# Editing a Nanobody Against a Cyclophilin TM1367-like Protein, Candidate by Candidate

Our target is the cyclophilin TM1367-like domain-containing protein from Halobacteria, and the binder is a nanobody. Residues are numbered sequentially along each chain as shown.

Target sequence: MSESDLVVTVDGTEIEASWASESPETRRALADVLPVEGRAARWGDELYFDVSVNVDLEPNARAEVEPGTIAYWPQGPAVCLFWGPTPASTGTQPRAASPVNVVAQLDDITPLSRLPDGAGATVRIVDN

Starting nanobody: EVQLVESGGGLVQAGGSLRLSCVASGITISNDKMAWYRQPPGNERDWVATIFTKYPVEADSVKGRFTVSRDNAKNTLYLQMNSLEPEDTATYYCWDEDNDIWGQGTLVTVSS

Computed backbone of the complex, before any changes:
Amino acid sequence: MSESDLVVTVDGTEIEASWASESPETRRALADVLPVEGRAARWGDELYFDVSVNVDLEPNARAEVEPGTIAYWPQGPAVCLFWGPTPASTGTQPRAASPVNVVAQLDDITPLSRLPDGAGATVRIVDN
Amino acid sequence: EVQLVESGGGLVQAGGSLRLSCVASGITISNDKMAWYRQPPGNERDWVATIFTKYPVEADSVKGRFTVSRDNAKNTLYLQMNSLEPEDTATYYCWDEDNDIWGQGTLVTVSS
């Protein structure tokens, strides 16, 4: 029996997600403010929106991430959803503009891959 | 008329510096997501730098050498290019991503 840790809604479509272990301080800070919601901006195959979380980069921070990664970008500060190439990418792997703290992984990127090119979305993240 | 006009390109020796300008008219760019891209001869456009409202980030290939900035009073985006290398030779384009407006480009040639 698997219940996901998180439900991520993208323009009303629900996607399950699970916490990652790479960024424990960021995970804790983000969990403390859930639910979060924002009108996410688009940057290639990335959506991001502002969040009221103040955490420094953690030791495992990186720019290149896997499709389906949910991460925290301190410069926003923002929560980011990645599913494919961004302007920073050199190939098919998602790449943030600068290092991010990875916090979770989406179970399914298909709803994100179907967004119109360049389109933003309303994103909501809640505890399950 | 809404337009972005790049200037400041030219011929420079390796190790040299140039400052590119992108002047906007017909729109205000002060809060826009703005970017520099470059197109090396015979290649596709590559991302160089983006300013996300107030936070500049530069591509790894130019990090530490190039800096993007914006002067709101002059409605102008800048790219400061230091320690230029022959591989930086390209036409440099300014892009207002929020309004989807491209400039016409300015050619930078770095000689060895």

All structures and binding outcomes here are computer predictions; nothing has been measured.

1. The first candidate carries F52M/Y55L, both in the binder's CDR2, and is predicted to be strongly deleterious. In the parent, which is the starting design, Phe52 sits against the target's Trp43, Tyr48, Trp73 and Ala97, while Tyr55 lies on the target's Gln75. The model finds no reliable placement for the edited binder, so we cannot read new contacts. Perhaps flexible Met and Leu replace the aromatic rings poorly here, but the pair does not tell us which edit matters. The starting design remains the parent.

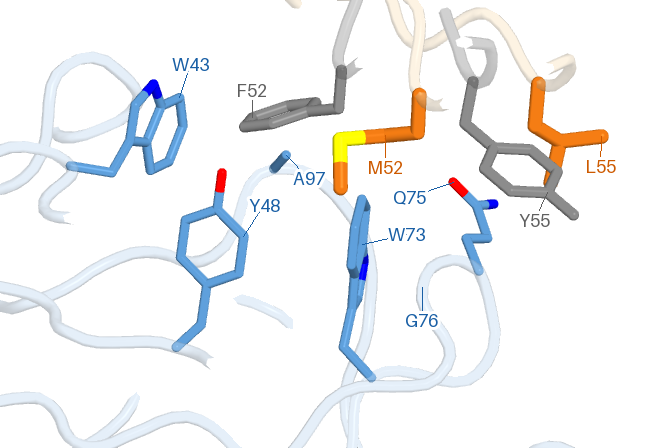
Close-up of F52M/Y55L, with the old side chains in gray, the new ones in orange and target residues, including Trp43, Tyr48, Trp73 and Gln75, in blue. These views use one predicted model apiece and draw its polar contacts as dashes; the text follows the consensus of the predictions, so the two can differ.

2. Next comes F52L/V57W, again in CDR2. This candidate is computed to be highly unfavorable. Phe52 has the aromatic surroundings we just met, and the parent's Val57 packs against the target's Ala97. With Leu52 and Trp57, the predicted complex is too uncertain to supply contacts. One inference is a mismatch in size, with a smaller group at 52 and a much larger one at 57, though the two effects cannot be separated. The parent does not change.

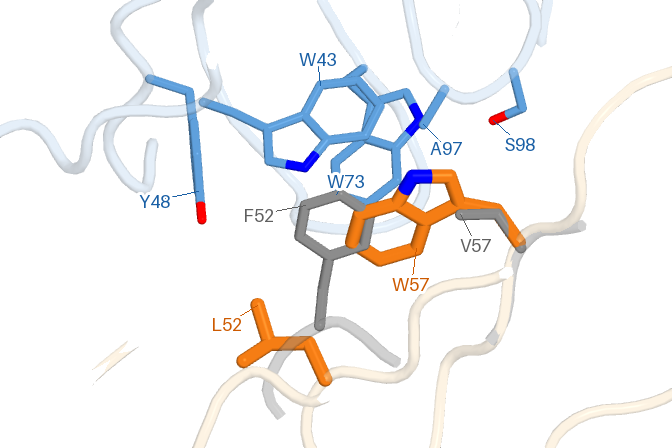
Close-up of F52L/V57W, the variant laid onto the earlier design's pose, with the target's Trp43, Tyr48, Trp73, Ala97 and Ser98.

3. Now a single edit, F52W, swaps one aromatic residue for a larger one. It is predicted to be strongly deleterious. Phe52 touches Trp43, Tyr48, Trp73 and Ala97 of the target, and Trp52 brings no dependable pose in which to look for replacements. Since the edit keeps the aromatic character, the extra bulk is a reasonable suspect, but only that. We carry the starting design forward.

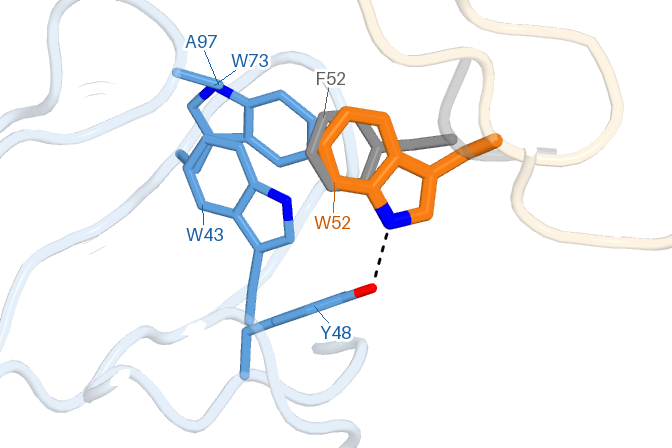
Close-up of F52W beside the target's Trp43, Tyr48, Trp73 and Ala97.

4. V57L is also a lone edit, and a modest one on paper: one nonpolar side chain for a slightly larger one. Its outcome is computed to be very unfavorable. Val57 rests on the target's Ala97 in the parent, whereas the model cannot settle where Leu57 goes. The added size may be hard to accommodate beside Ala97, but without a trustworthy pose that stays a guess. The parent is still the starting design.

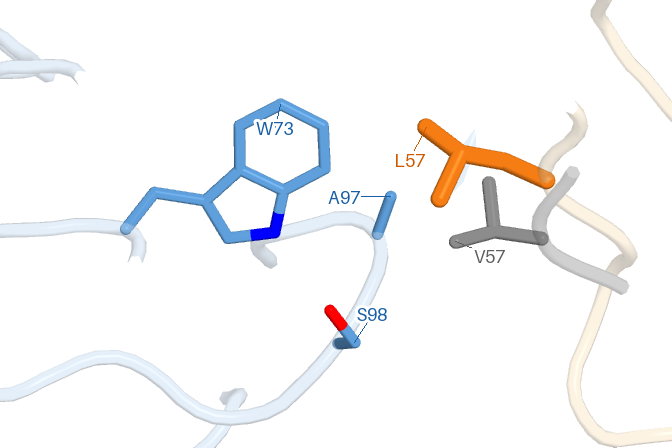
Close-up of V57L near the target's Trp73, Ala97 and Ser98.

5. The fifth candidate joins Y55G in CDR2 to E97P in CDR3. It is predicted to be deleterious, though less severely than the candidates so far. In the parent, Tyr55 packs on the target's Gln75, and Glu97 makes only marginal contact with Arg42 and Trp43. No new contacts can be assigned with confidence. Gly has no side chain with which to replace Tyr55's packing, which may contribute, but E97P changes at the same time and the blame cannot be divided. The parent stays put.

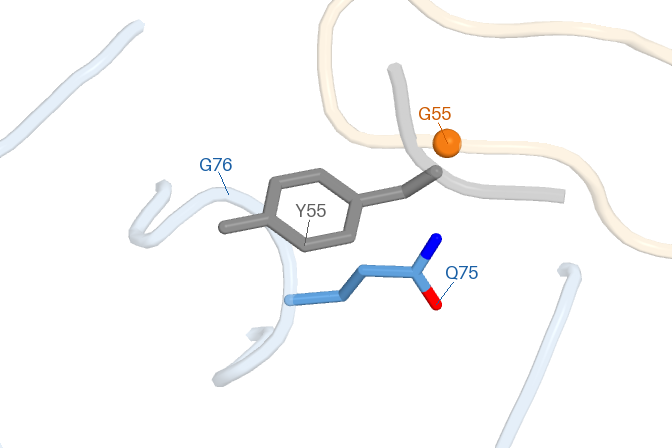
Close-up of Y55G near the target's Gln75 and Gly76.

6. Here we have K33Q/E97Q, one edit in CDR1 and one in CDR3, each exchanging a charged side chain for a neutral amide. Together they are predicted to be beneficial. Lys33 hydrogen-bonds to the backbone of the target's Arg42 and to Tyr48, and Gln33 keeps both interactions. Gln97 goes beyond Glu97's marginal contact and hydrogen-bonds to Arg42's backbone. Elsewhere, the binder's Thr50 gains a hydrogen bond to Trp43. A likely reading is that neutral, polar amides suit this patch, though neither edit is isolated. This candidate becomes the new parent.

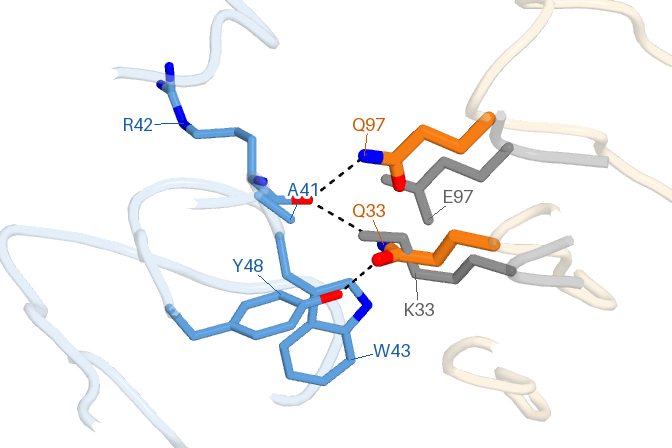
Close-up of K33Q/E97Q with the target's Ala41, Arg42, Trp43 and Tyr48.

7. From that parent, T50W/Q97W places a Trp in CDR2 and another in CDR3. The combination is computed to be unfavorable. Thr50 gives up its hydrogen bond to the target's Trp43, and Gln97 gives up its own to Arg42's backbone; both new Trp residues pack on Trp43 and Pro87 instead. Tyr55 gains a hydrogen bond to the target's Asp50, and Val57 reaches Trp73. Yet the binder's Trp47 loses its packing on Trp43, Pro87 and Ala88. It looks as though the bulky newcomers displace Trp47, so that new contact does not make up for old. Candidate 6 remains the parent.

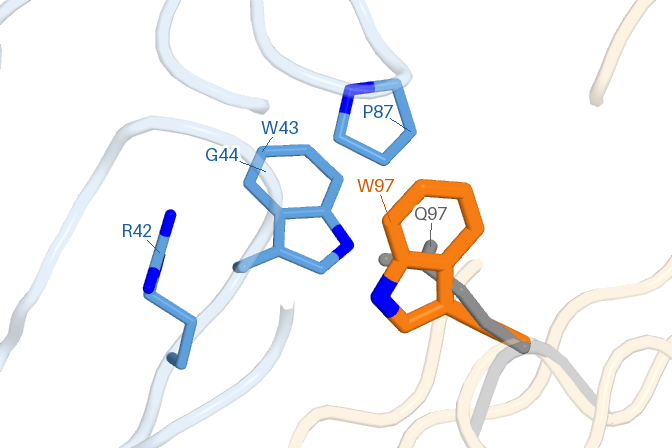
Close-up of Q97W, the old binder laid onto the new pose, with the target's Arg42, Trp43, Gly44 and Pro87.

8. V57P puts a rigid residue into CDR2. This edit is predicted to be deleterious. Val57 packs on the target's Ala97, while Pro57 has no lasting contact with the target at all. Thr50 now packs on Trp43, but the salt bridge between the binder's Asp60 and the target's Arg95 disappears. Pro restricts the backbone, so the edit may disturb its neighborhood as well as its own contact. The parent is unchanged.

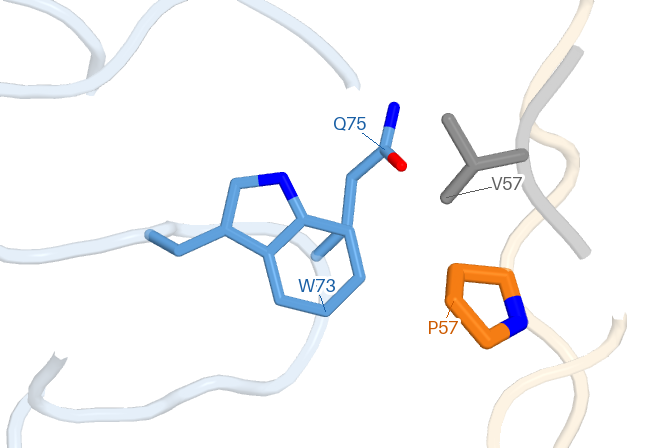
Close-up of V57P, the old binder laid onto the new pose, near the target's Trp73 and Gln75.

9. With Y55V, a large aromatic side chain in CDR2 gives way to a small aliphatic one. The edit is predicted to be beneficial. Tyr55 packs on the target's Gln75; Val55 keeps that contact and adds packing on Trp73. Its compact, wholly nonpolar side chain plausibly suits the Trp73 surface better. Because this edit stands alone, the predicted gain belongs to it. Candidate 9 takes over as the parent, now carrying Gln33, Val55 and Gln97.

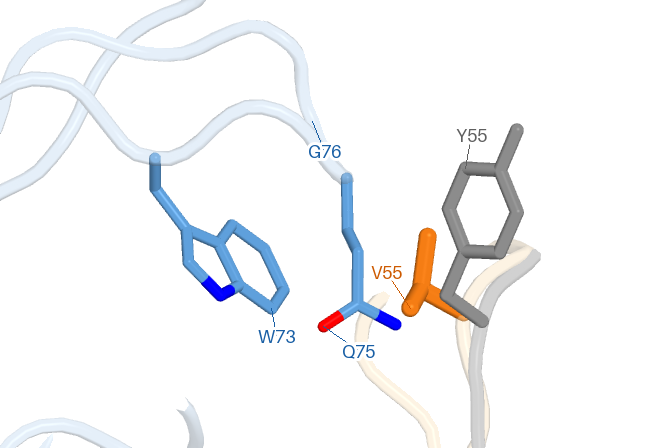
Close-up of Y55V with the target's Trp73, Gln75 and Gly76.

10. Two nonpolar replacements come next, Q33L in CDR1 and F52V in CDR2. Their joint outcome is computed to be highly unfavorable. The parent's Gln33 hydrogen-bonds to Arg42's backbone and to Tyr48 on the target, and Phe52 packs on Trp43, Tyr48, Trp73 and Ala97. The model offers no firm position for either replacement. Still, Leu's side chain cannot form hydrogen bonds, and Val offers less surface than Phe, so both edits could plausibly hurt. The parent holds its place.

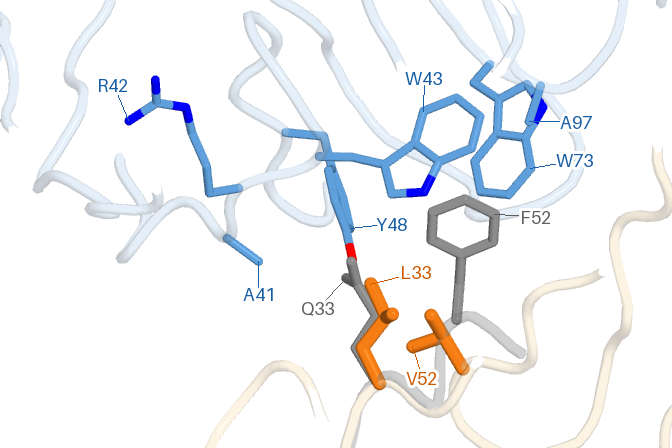
Close-up of Q33L/F52V, the variant laid onto the earlier design's pose, with target residues including Arg42, Trp43, Tyr48 and Trp73.

11. F52L/V57I keeps both CDR2 positions nonpolar. It is predicted to be strongly deleterious, and this time there are contacts to inspect. Phe52 reaches Trp43, Tyr48, Trp73 and Ala97, but Leu52 retains only Tyr48 and Trp73. Ile57, in turn, extends Val57's packing on Ala97 to Trp43 and Trp73. Losing the aromatic ring at 52 may cost more than Ile57 returns, yet the contacts only partly explain so large a drop. Candidate 9 is still the parent.

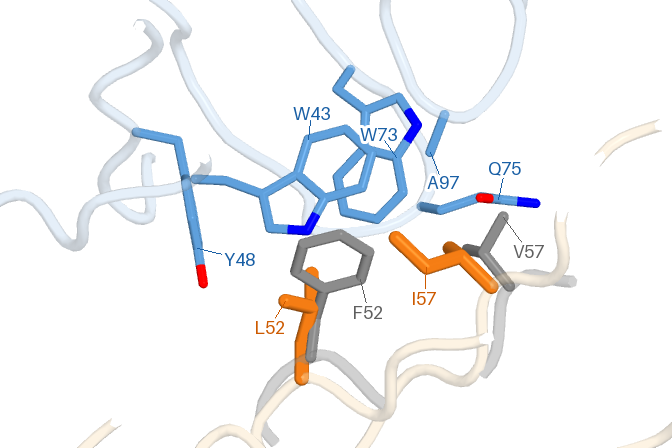
Close-up of F52L/V57I with the target's Trp43, Tyr48, Trp73, Gln75 and Ala97.

12. In Q33E/F52Y, the CDR1 edit introduces a negative charge and the CDR2 edit adds a hydroxyl to an aromatic ring. The pair is computed to be very unfavorable. Gln33's hydrogen bonds to Arg42's backbone and Tyr48, and Phe52's broad packing, have no readable counterparts, because the predicted arrangement is unreliable. A charge at 33 or added polarity at 52 could be the problem; these data cannot say which. Nothing is carried forward.

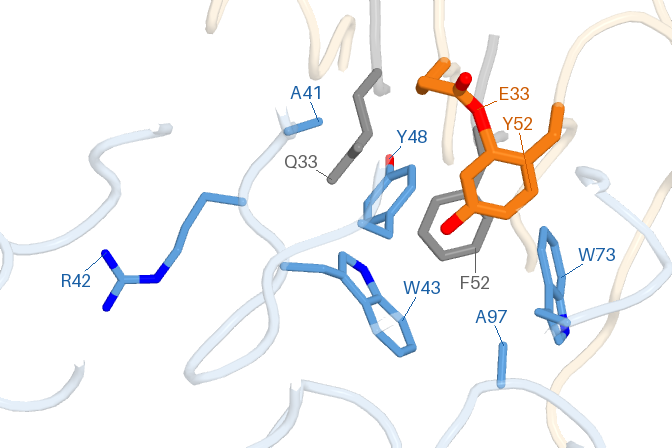
Close-up of Q33E/F52Y with target residues including Arg42, Trp43, Tyr48 and Trp73.

13. Q33L returns, now joined to V57L. This candidate is predicted to be strongly deleterious. Gln33 provides hydrogen bonds to the target's Arg42 backbone and Tyr48, while Val57 packs on Ala97, and the model does not settle on a pose that shows what replaces them. Leu33 has no polar group to restore the hydrogen bonding, which is a sensible partial explanation. However, V57L is also present, so the loss is shared between them as far as we can tell. We keep the same parent.

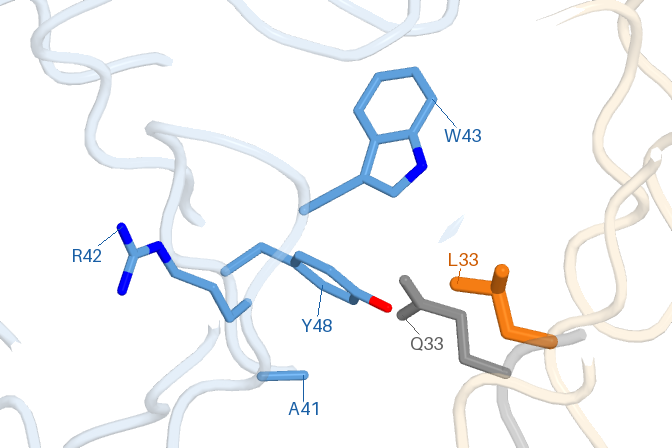
Close-up of Q33L with the target's Ala41, Arg42, Trp43 and Tyr48.

14. F52P replaces the CDR2 aromatic with a compact, rigid residue. It is computed to be highly unfavorable. Phe52 lies against Trp43, Tyr48, Trp73 and Ala97 on the target; for Pro52, there is no prediction solid enough to trace contacts. Pro is smaller and not aromatic, so it probably cannot cover the same surface. As a lone edit, it bears the whole predicted loss. The parent remains candidate 9.

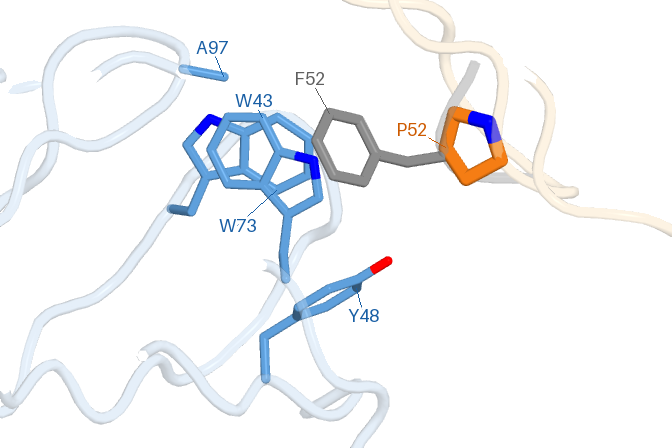
Close-up of F52P with the target's Trp43, Tyr48, Trp73 and Ala97.

15. Y is the next residue tried at 57, as the single edit V57Y. The outcome is predicted to be strongly deleterious. Val57 makes a small nonpolar contact with the target's Ala97, and the predicted position of Tyr57 is too vague to compare with it. Tyr is much larger and brings a polar hydroxyl, so a poor fit beside Ala97 is a fair inference. The parent passes through untouched.

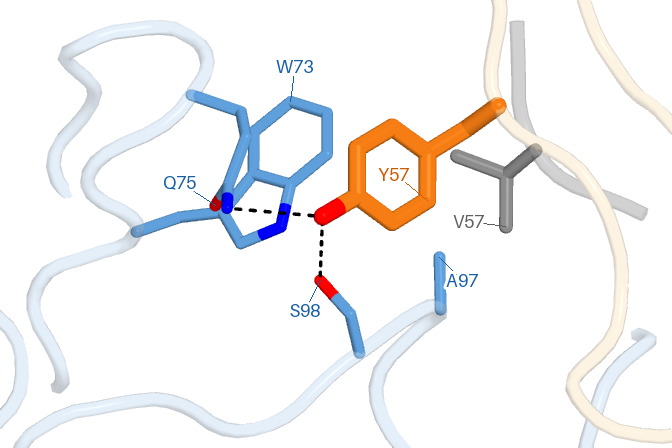
Close-up of V57Y with the target's Trp73, Gln75, Ala97 and Ser98.

16. F52M comes back, this time with its CDR2 neighbor edited too: F52M/T53G. The pair is predicted to be beneficial. Met52 retains Phe52's packing on the target's Trp43, Tyr48 and Trp73, but not on Ala97. Thr53 has no lasting contact, and Gly53 only grazes Tyr48. Met is nonpolar and flexible, which may let it fit among these aromatics, perhaps helped by the smaller Gly beside it. In candidate 1, F52M came with Y55L and a different background, so no single cause can be assigned. Candidate 16 becomes the parent.

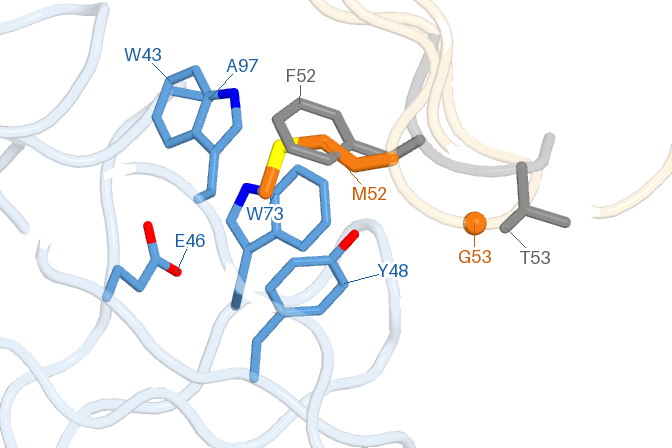
Close-up of F52M/T53G with the target's Trp43, Glu46, Tyr48, Trp73 and Ala97.

17. Finally, M52N tests a polar amide at the CDR2 position that now holds Met. It is computed to be very unfavorable. Met52 packs on the target's Trp43, Tyr48 and Trp73, whereas the model cannot place Asn52 convincingly. Asn is smaller and polar, so it is likely a poor substitute for nonpolar packing on these aromatics. This edit acts alone, and the parent stands.

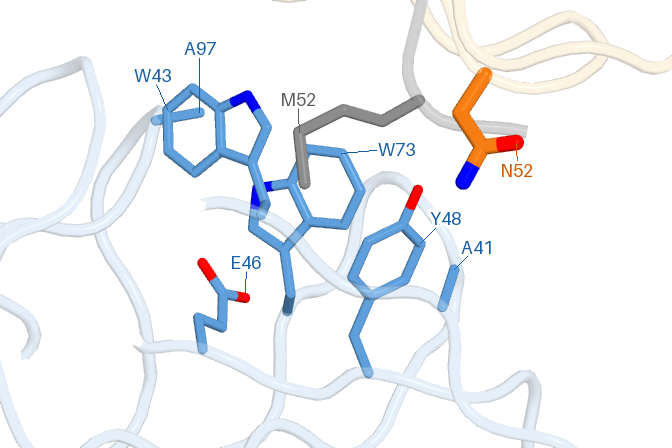
Close-up of M52N, the variant laid onto the earlier design's pose, with target residues including Trp43, Glu46, Tyr48 and Trp73.

The overall best is therefore candidate 16, predicted to be far more favorable than the starting design. It combines K33Q, F52M, T53G, Y55V and E97Q.

Final nanobody: EVQLVESGGGLVQAGGSLRLSCVASGITISNDQMAWYRQPPGNERDWVATIMGKVPVEADSVKGRFTVSRDNAKNTLYLQMNSLEPEDTATYYCWDQDNDIWGQGTLVTVSS

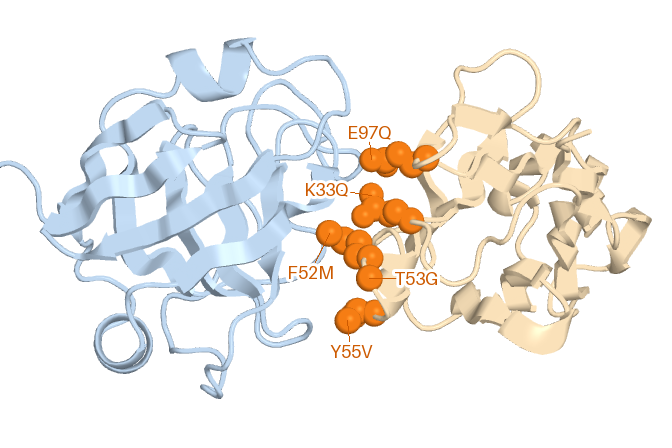
The whole final complex, with the target in pale blue, the binder in pale orange and the side chains that differ from the start as orange spheres.

So what does this target want from a binder? At its center, the predictions favor a nonpolar side chain at 52 that can cover Trp43, Tyr48 and Trp73. Phe serves in the earlier parents, and Met serves alongside Gly53. Trp, Pro and Asn are each disfavored as lone edits; Leu, Val and Tyr also fare badly, but only in combinations. At 57, the advice is to keep Val, small and nonpolar, beside Ala97. Leu, Tyr and Pro all do worse alone, while Trp and Ile were tried only with F52L. At 55, Val is the clearest gain, packing on Trp73 and Gln75.

Around that center, the predictions favor polar, uncharged groups. Gln33 hydrogen-bonds to Arg42's backbone and Tyr48, and Gln97 also bonds to Arg42's backbone, although the two arrived together. Leu or Glu at 33 is best avoided, with the caution that each came with another edit. Thr50 contributes a hydrogen bond to Trp43, and Trp47 packs on Trp43, Pro87 and Ala88; crowding that area with Trp at both 50 and 97 is disfavored. Asp60 supplies a negative charge for Arg95. Neither Trp47 nor Asp60 was itself edited, so keeping them is a sensible inference from their contacts, not a tested rule.